Researcher: Which surface does this minibinder cover on its target, a bacterial PTS EIIB type-3 domain-containing protein?

The target sequence is MKTLLVCAGGFSTTMMMEAMKKVVKGSEKLAIEDYPMEAIGVDKLERYIDEYDVILVGPQLSHKYEYIAQEAKKRRKPTVLLTSDIYGSMDGSTVMKQAILAYRKNQQSKS

The starting binder is NNMTKEEVIEKIAKKVMEKFGLKDEKTVEIVVKLMVNLLEDEGEEYDDMLDDMNDKILKDIKDIALL

Structure prediction before any mutation:
């Protein structure tokens, strides 16, 4: 499951990515090689989106969420808009659960 | 009939717990709430969500709750 975080960048993006990786590394049930992750700005979306399975959107980009969701929908990929509470607290556990759930739900819709 | 969000979360969580023999309702409800939020964002009504829970979806909720 390849995850793309679309965000405004900066320190909060770096910390969110580290929190997500820490959850996968600490899991007995998840292998880090099965959960590659990348963070980008929205300007790179169309170049990167085809290589990823699930699209996460930082709360600072909520005003661009419709655009991001439409690009993902064209490619039949799920999107999740992260809340300010989850992003501000660096809640990597909830984020990974949301991502995996959205991914699994989307795979059933493709059948 | 108009189920509330809390009612549909409780009913789906109970279904997952009964099917898989789980005892920790709070952990299951956290994941069920995430699923209900996804379905809500897709425009699905609460009354329909319970009927749409097939065995594959229930298993995915269980697997994620046990992470």
């Amino acid at each position: 499951m390849k995850t793309l975080l679309v965000c405004a960048g900066g320190f909060s993006t770096t910390m969110m990515m580290e929190a997500m990786k820490k959850v996968v590394k600490g899991s007995e049930k998840l292998a880090i090689e099965d959960y590659p992750m990348e963070a980008i700005g929205v300007d790179k979306l169309e170049r990167y989106i085809d290589e990823y399975d699930v699209i996460l959107v930082g709360p600072q980009l909520s005003h661009k969420y419709e655009y991001i969701a439409q690009e993902a929908k064209k490619r039949r990929k799920p999107t999740v808009l992260l809340t300010s509470d989850i992003y501000g607290s660096m809640d990597g556990s909830t984020v990974m659960k949301q991502a995996i759930l959205a991914y699994r739900k989307n795979q059933q819709s493709k059948s | 009939n108009n189920m509330t969000k809390e009612e549909v979360i409780e009913k789906i969580a109970k279904k997952v717990m009964e099917k898989f023999g789980l005892k920790d309702e709070k952990t299951v409800e956290i994941v069920v709430k995430l699923m209900v939020n996804l379905l809500e964002d897709e425009g699905e009504e609460y009354d329909d969500m319970l009927d749409d829970m097939n065995d594959k979806i229930l298993k995915d909720i269980k697997d994620i709750a046990l992470l």

Modeller: Binder helices 2 and 4 cover a target helix where hydrophobic I100, L101 and A102 lie among positively charged K97, R104 and K105. The binder's tail reaches the target loop at K29 and L30. All structures and outcomes here are computed, not measured. Each mutant is compared with the parent, the best design so far.

Researcher: What does N to L at binder position 54 do?

Modeller: N54, in a loop, only grazes target Q108. The mutant ranks far worse and has no reliable pose. So faint a contact does not explain the drop.

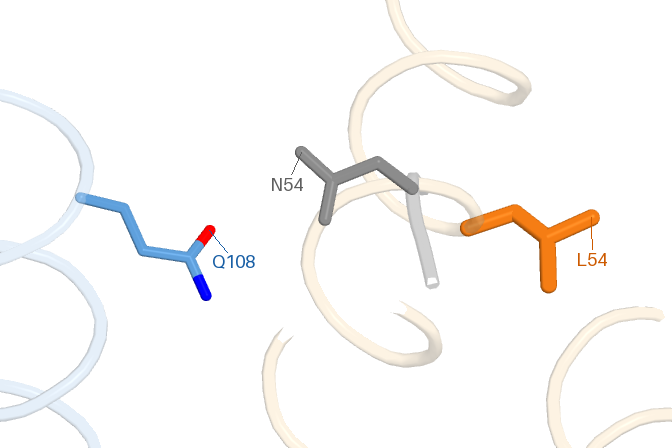
N to L at 54 on the parent's pose, with the old side chain gray, the new orange and target Q108 blue. Throughout, dashed lines are the polar contacts of just the one model drawn; the text follows the consensus of the predictions, so the two can differ.

Researcher: And D to Y at position 60, with L to A at 66?

Modeller: In helix 4, D60 forms a salt bridge with target R104 and hydrogen-bonds to Q108, while L66 makes a backbone hydrogen bond to target K29. Predicted affinity decreases sharply, and the placement becomes uncertain. Losing the charge pair may matter, but neither replacement is isolated.

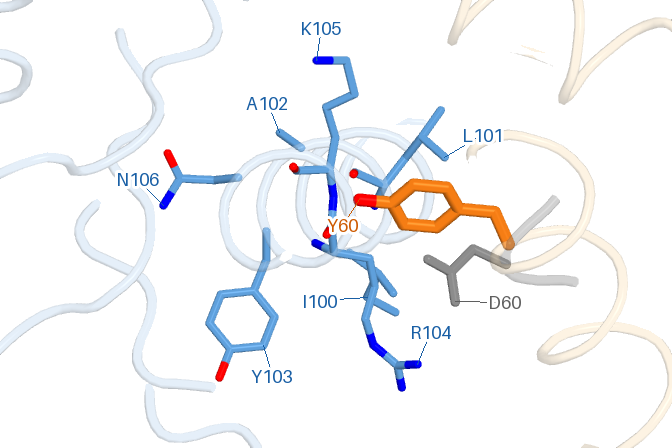
D to Y at 60, overlaid on the parent's pose beside target I100 through N106.

Researcher: What about L to Y at position 39, with D to Q at 60?

Modeller: L39 in helix 2 rests against target K105, and D60 pairs with target R104. The combination is computed to be strongly unfavorable, leaving no dependable complex. Glutamine's missing charge or tyrosine's bulk could be responsible.

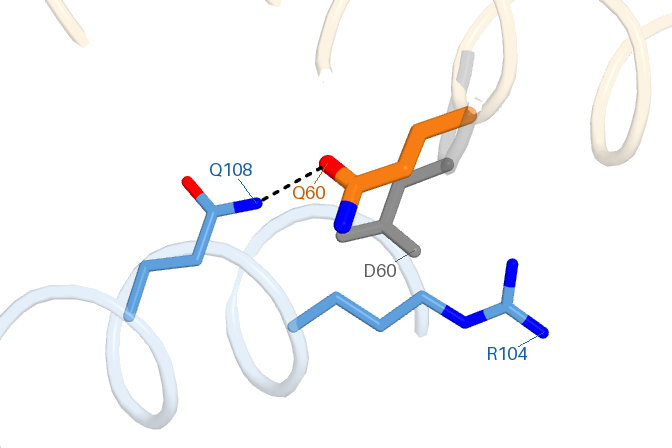
D to Q at 60, with target R104 and Q108.

Researcher: How do E to K at position 42 and I to R at 64 fare?

Modeller: E42 forms a salt bridge with target K105, and I64 nestles against target K97, I100 and L101. This mutant is expected to be a much weaker binder. Its contacts are unresolved, but either new positive charge might be repelled by this basic surface.

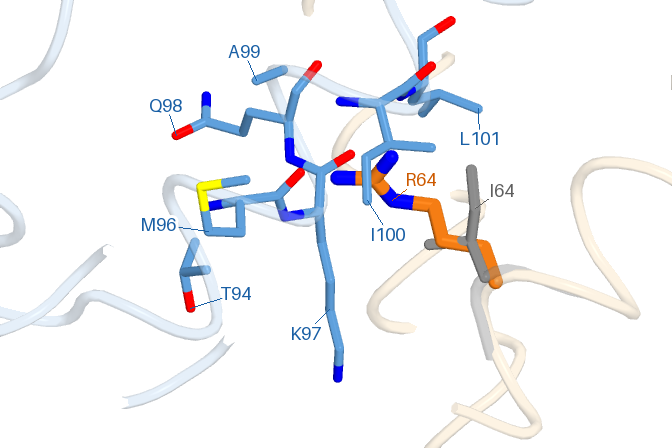
I to R at 64 on the parent's pose, near target K97, I100 and L101.

Researcher: And I to Y at position 64 alone?

Modeller: I64 reaches from helix 4 into that same patch. The replacement is predicted to be very harmful, with no settled binding position. The ring is probably too large for the space.

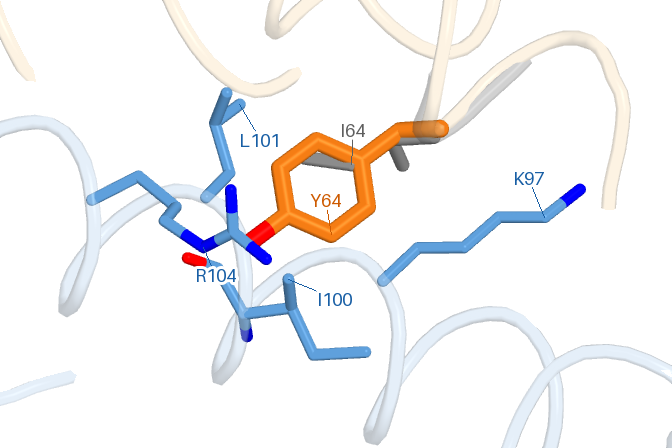
I to Y at 64, overlaid on the parent's pose with target K97, I100, L101 and R104.

Researcher: What happens with E to M at position 42 and I to Q at 57?

Modeller: E42 pairs with target K105, while I57 just brushes target Q108. The mutant ranks much worse and cannot be placed reliably. Methionine cannot form the salt bridge, and glutamine might disturb helix 4 packing, so either could contribute.

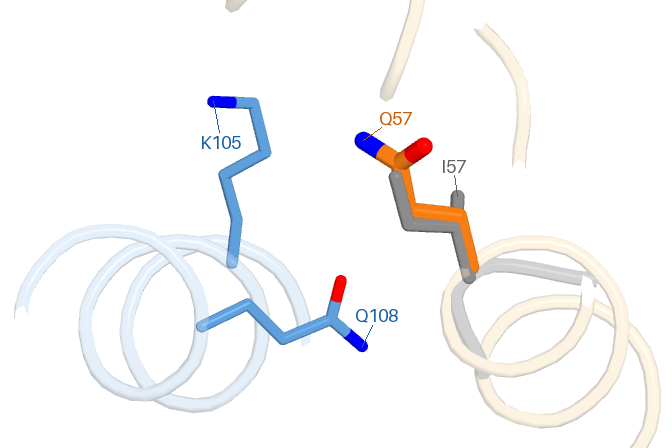
I to Q at 57 on the parent's pose, with target K105 and Q108.

Researcher: What of K to L at position 56, with D to K at 60?

Modeller: Both touch target Q108, and D60 also pairs with R104. Predicted affinity decreases steeply, and no trustworthy arrangement emerges. Lysine facing arginine suggests repulsion, although the leucine may share the blame.

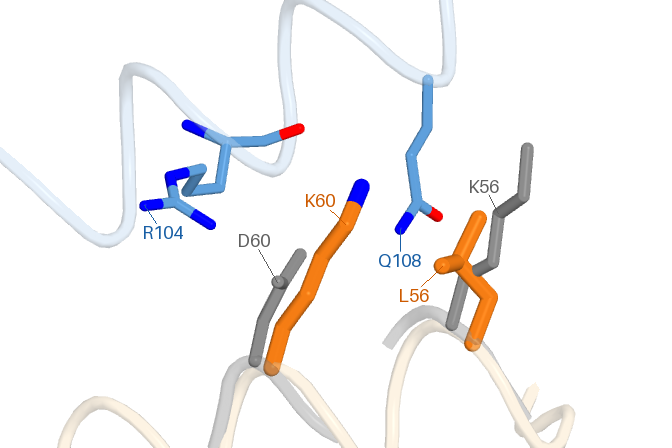
K to L at 56 and D to K at 60 on the parent's pose, beside target R104 and Q108.

Researcher: And M to E at position 35?

Modeller: M35 in helix 2 lies against target L101 and K105. Glutamate is computed to be highly unfavorable, and the pose is in doubt. Burying a charge against leucine probably costs more than the nearby lysine could repay.

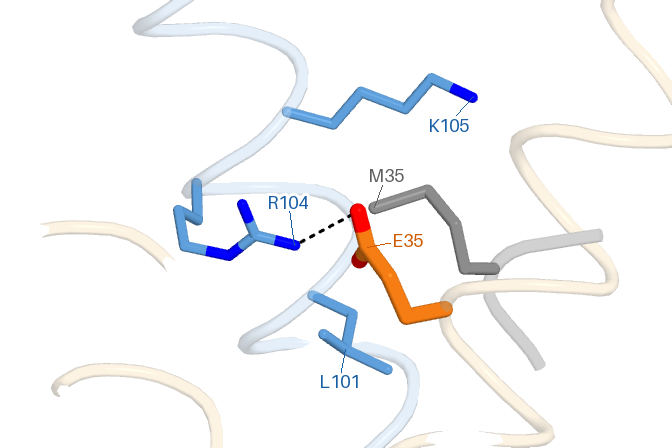
M to E at 35, with target L101, R104 and K105.

Researcher: How about D to Q at position 41?

Modeller: D41, also in helix 2, has no lasting contact with the target. This mutant ranks better and becomes the parent. Q41 leans on target Y65 and hydrogen-bonds to it and to the backbone of T79 and L81, while binder L67 loses touch with target L30. The longer reach or the removal of charge may help.

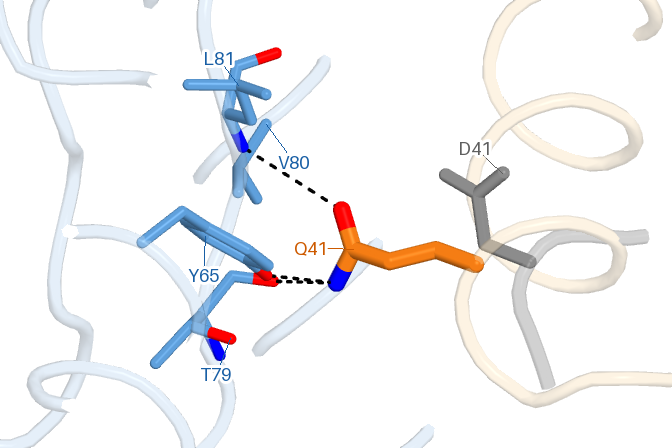
D to Q at 41, with target Y65, T79, V80 and L81.

Researcher: What do D to Q at position 60 and I to N at 64 do?

Modeller: In this parent, D60 hydrogen-bonds to target Q108, and I64 still meets target K97, I100 and L101. Together the replacements are predicted to be severely harmful, with no credible pose. Polar asparagine may suit that greasy patch poorly, though its effect cannot be separated from glutamine's.

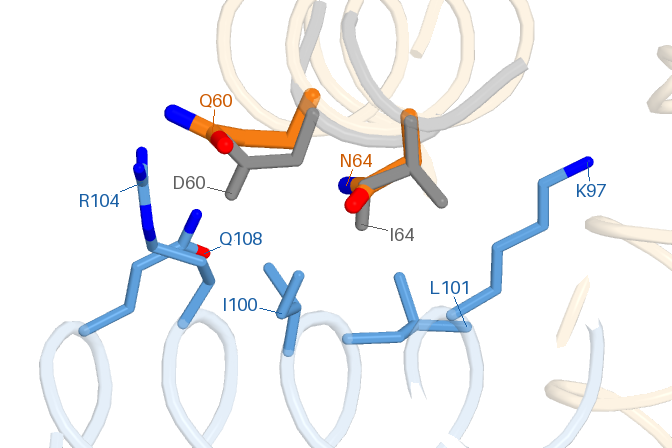
D to Q at 60 and I to N at 64 on the parent's pose, near target I100, L101, R104 and Q108.

Researcher: And L to Y at both positions 34 and 67?

Modeller: L34 in helix 2 contacts target T94, K97 and Q98, and terminal L67 touches target K29. A far weaker binder is expected, and its placement is unclear. Either ring might crowd a site that fits leucine.

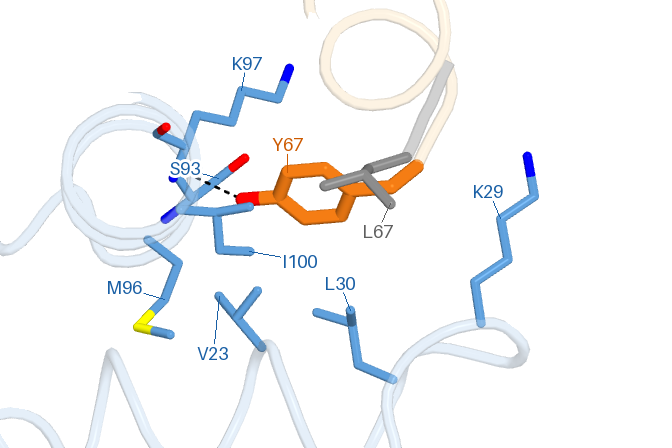
L to Y at 67, with target residues including K29, L30 and I100.

Researcher: What about I to V at position 64?

Modeller: I64 sits against target K97, I100 and L101. Predicted affinity increases, so valine is carried forward. It keeps those partners, while binder V31 gains target L101 and binder M35 loses target K105. A smaller, still hydrophobic side chain may let the helices settle more comfortably.

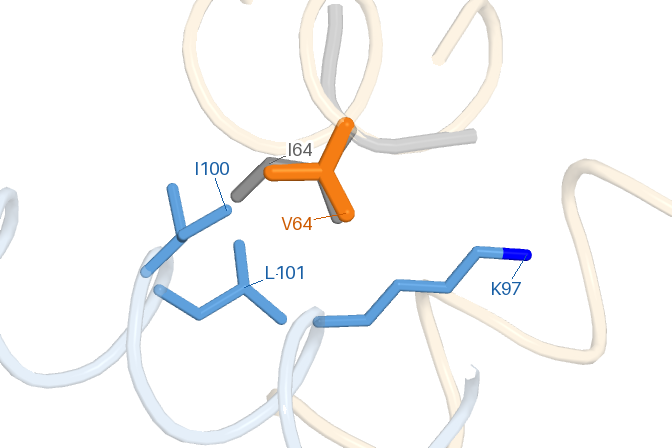
I to V at 64, with target K97, I100 and L101.

Researcher: And Q to V at position 41?

Modeller: Q41 hydrogen-bonds to target Y65, T79 and L81. The mutant ranks worse, so the parent stays. Valine merely skims Y65, and target L101 gains binder L34 but loses M35. This position may prefer a polar side chain to a branched, greasy one.

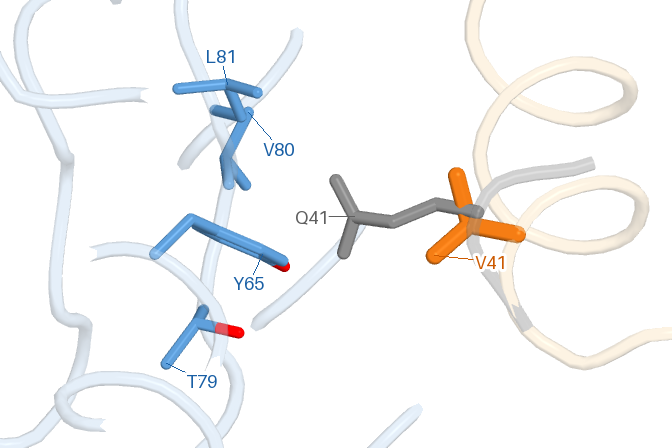
Q to V at 41, with target Y65, T79, V80 and L81.

Researcher: How do I to A at position 12 and Q to S at 41 fare?

Modeller: I12 in helix 1 makes no consistent target contact, while Q41 holds those hydrogen bonds. The pair is computed to be favorable, and both replacements are kept. Neither new residue steadily touches the target, and binder L38 shifts from target L101 to K105. Glutamine's bonds thus appear dispensable, but the contacts do not explain the gain, and neither replacement can be credited alone.

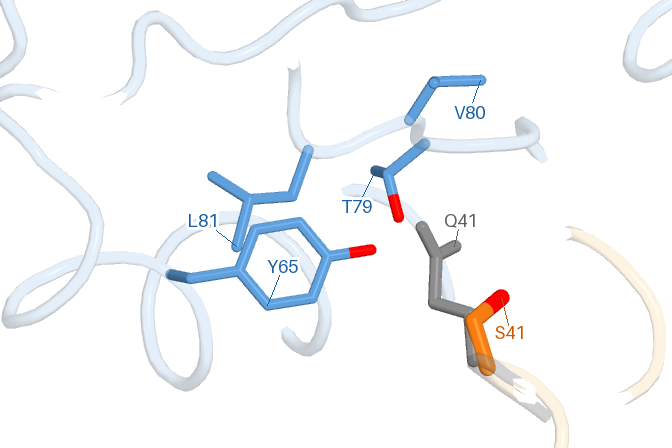
Q to S at 41, with target Y65, T79, V80 and L81.

Researcher: What does L to G at position 67 do?

Modeller: L67 now rests on target K29 and L30. Predicted affinity decreases greatly, with no convincing complex. Glycine has no side chain to offer and probably loosens the tail.

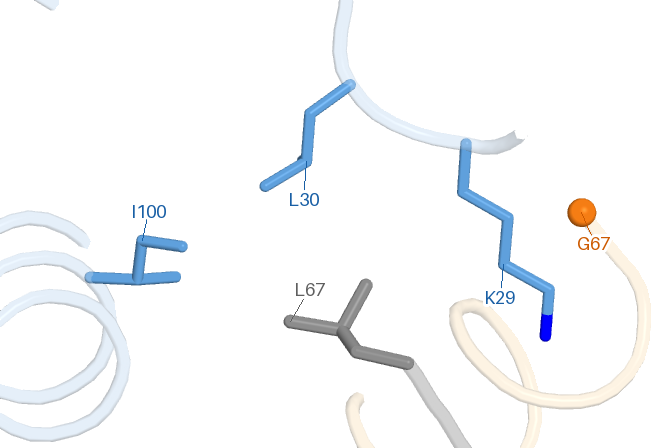
L to G at 67 on the parent's pose, with target K29, L30 and I100.

Researcher: And I to Y at position 30?

Modeller: I30 in helix 2 has no stable target partner. The replacement is predicted to be helpful and is kept. Y30 lies against target T94 and hydrogen-bonds to it, while binder L38 releases target K105. Tyrosine's length and hydroxyl plausibly extend the interface along its polar edge.

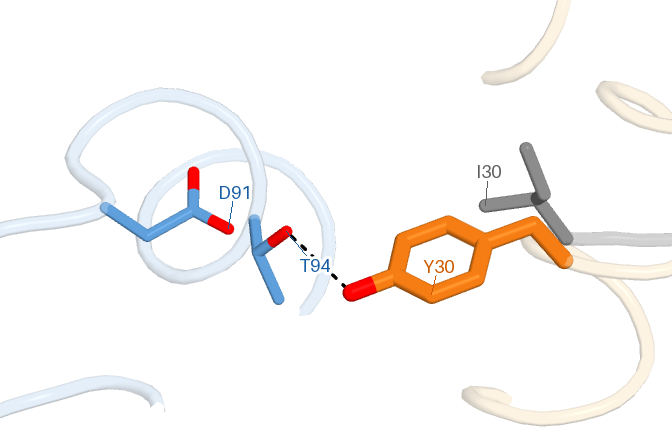
I to Y at 30, with target D91 and T94.

Researcher: Which design ranks best overall?

Modeller: The one carrying A12, Y30, S41 and V64, which ranks far better than the start and has a confidently predicted interface. Its sequence is NNMTKEEVIEKAAKKVMEKFGLKDEKTVEYVVKLMVNLLESEGEEYDDMLDDMNDKILKDIKDVALL

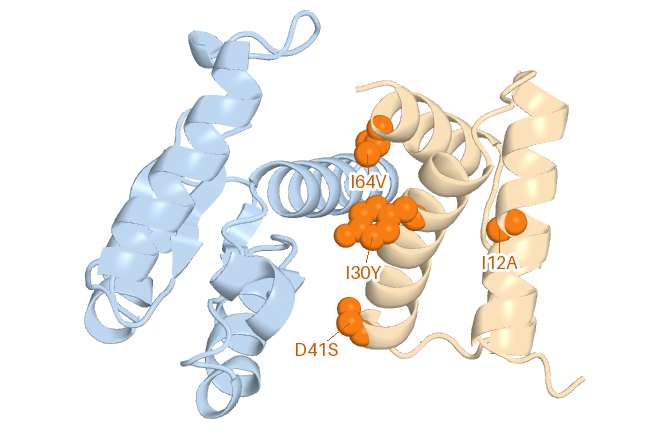
The final complex, with the target pale blue, the binder pale orange and side chains that differ from the start as orange spheres.

Researcher: What does this target want from a binder?

Modeller: The predictions favor a hydrophobic center, with binder V31, M35 and V64 around target L101, binder L34 against T94 and Q98, and binder L38 on A102. Position 64 does best small and nonpolar. At the edges they favor tyrosine at 30 for target T94, leucine at 67 for the target loop, and probably a neutral polar residue at 41.

Acidic side chains complement the basic rim. In the final model, binder E42 pairs with target K105, and binder D63 pairs with target R104 while D60 rests against that arginine. Keeping E42 and D60 looks prudent, though neither is replaced alone. The predictions argue against glutamate at 35, a large ring at 64, valine at 41, leucine at 54, glycine at 67 and, less certainly, positive charges facing the target's basic helix.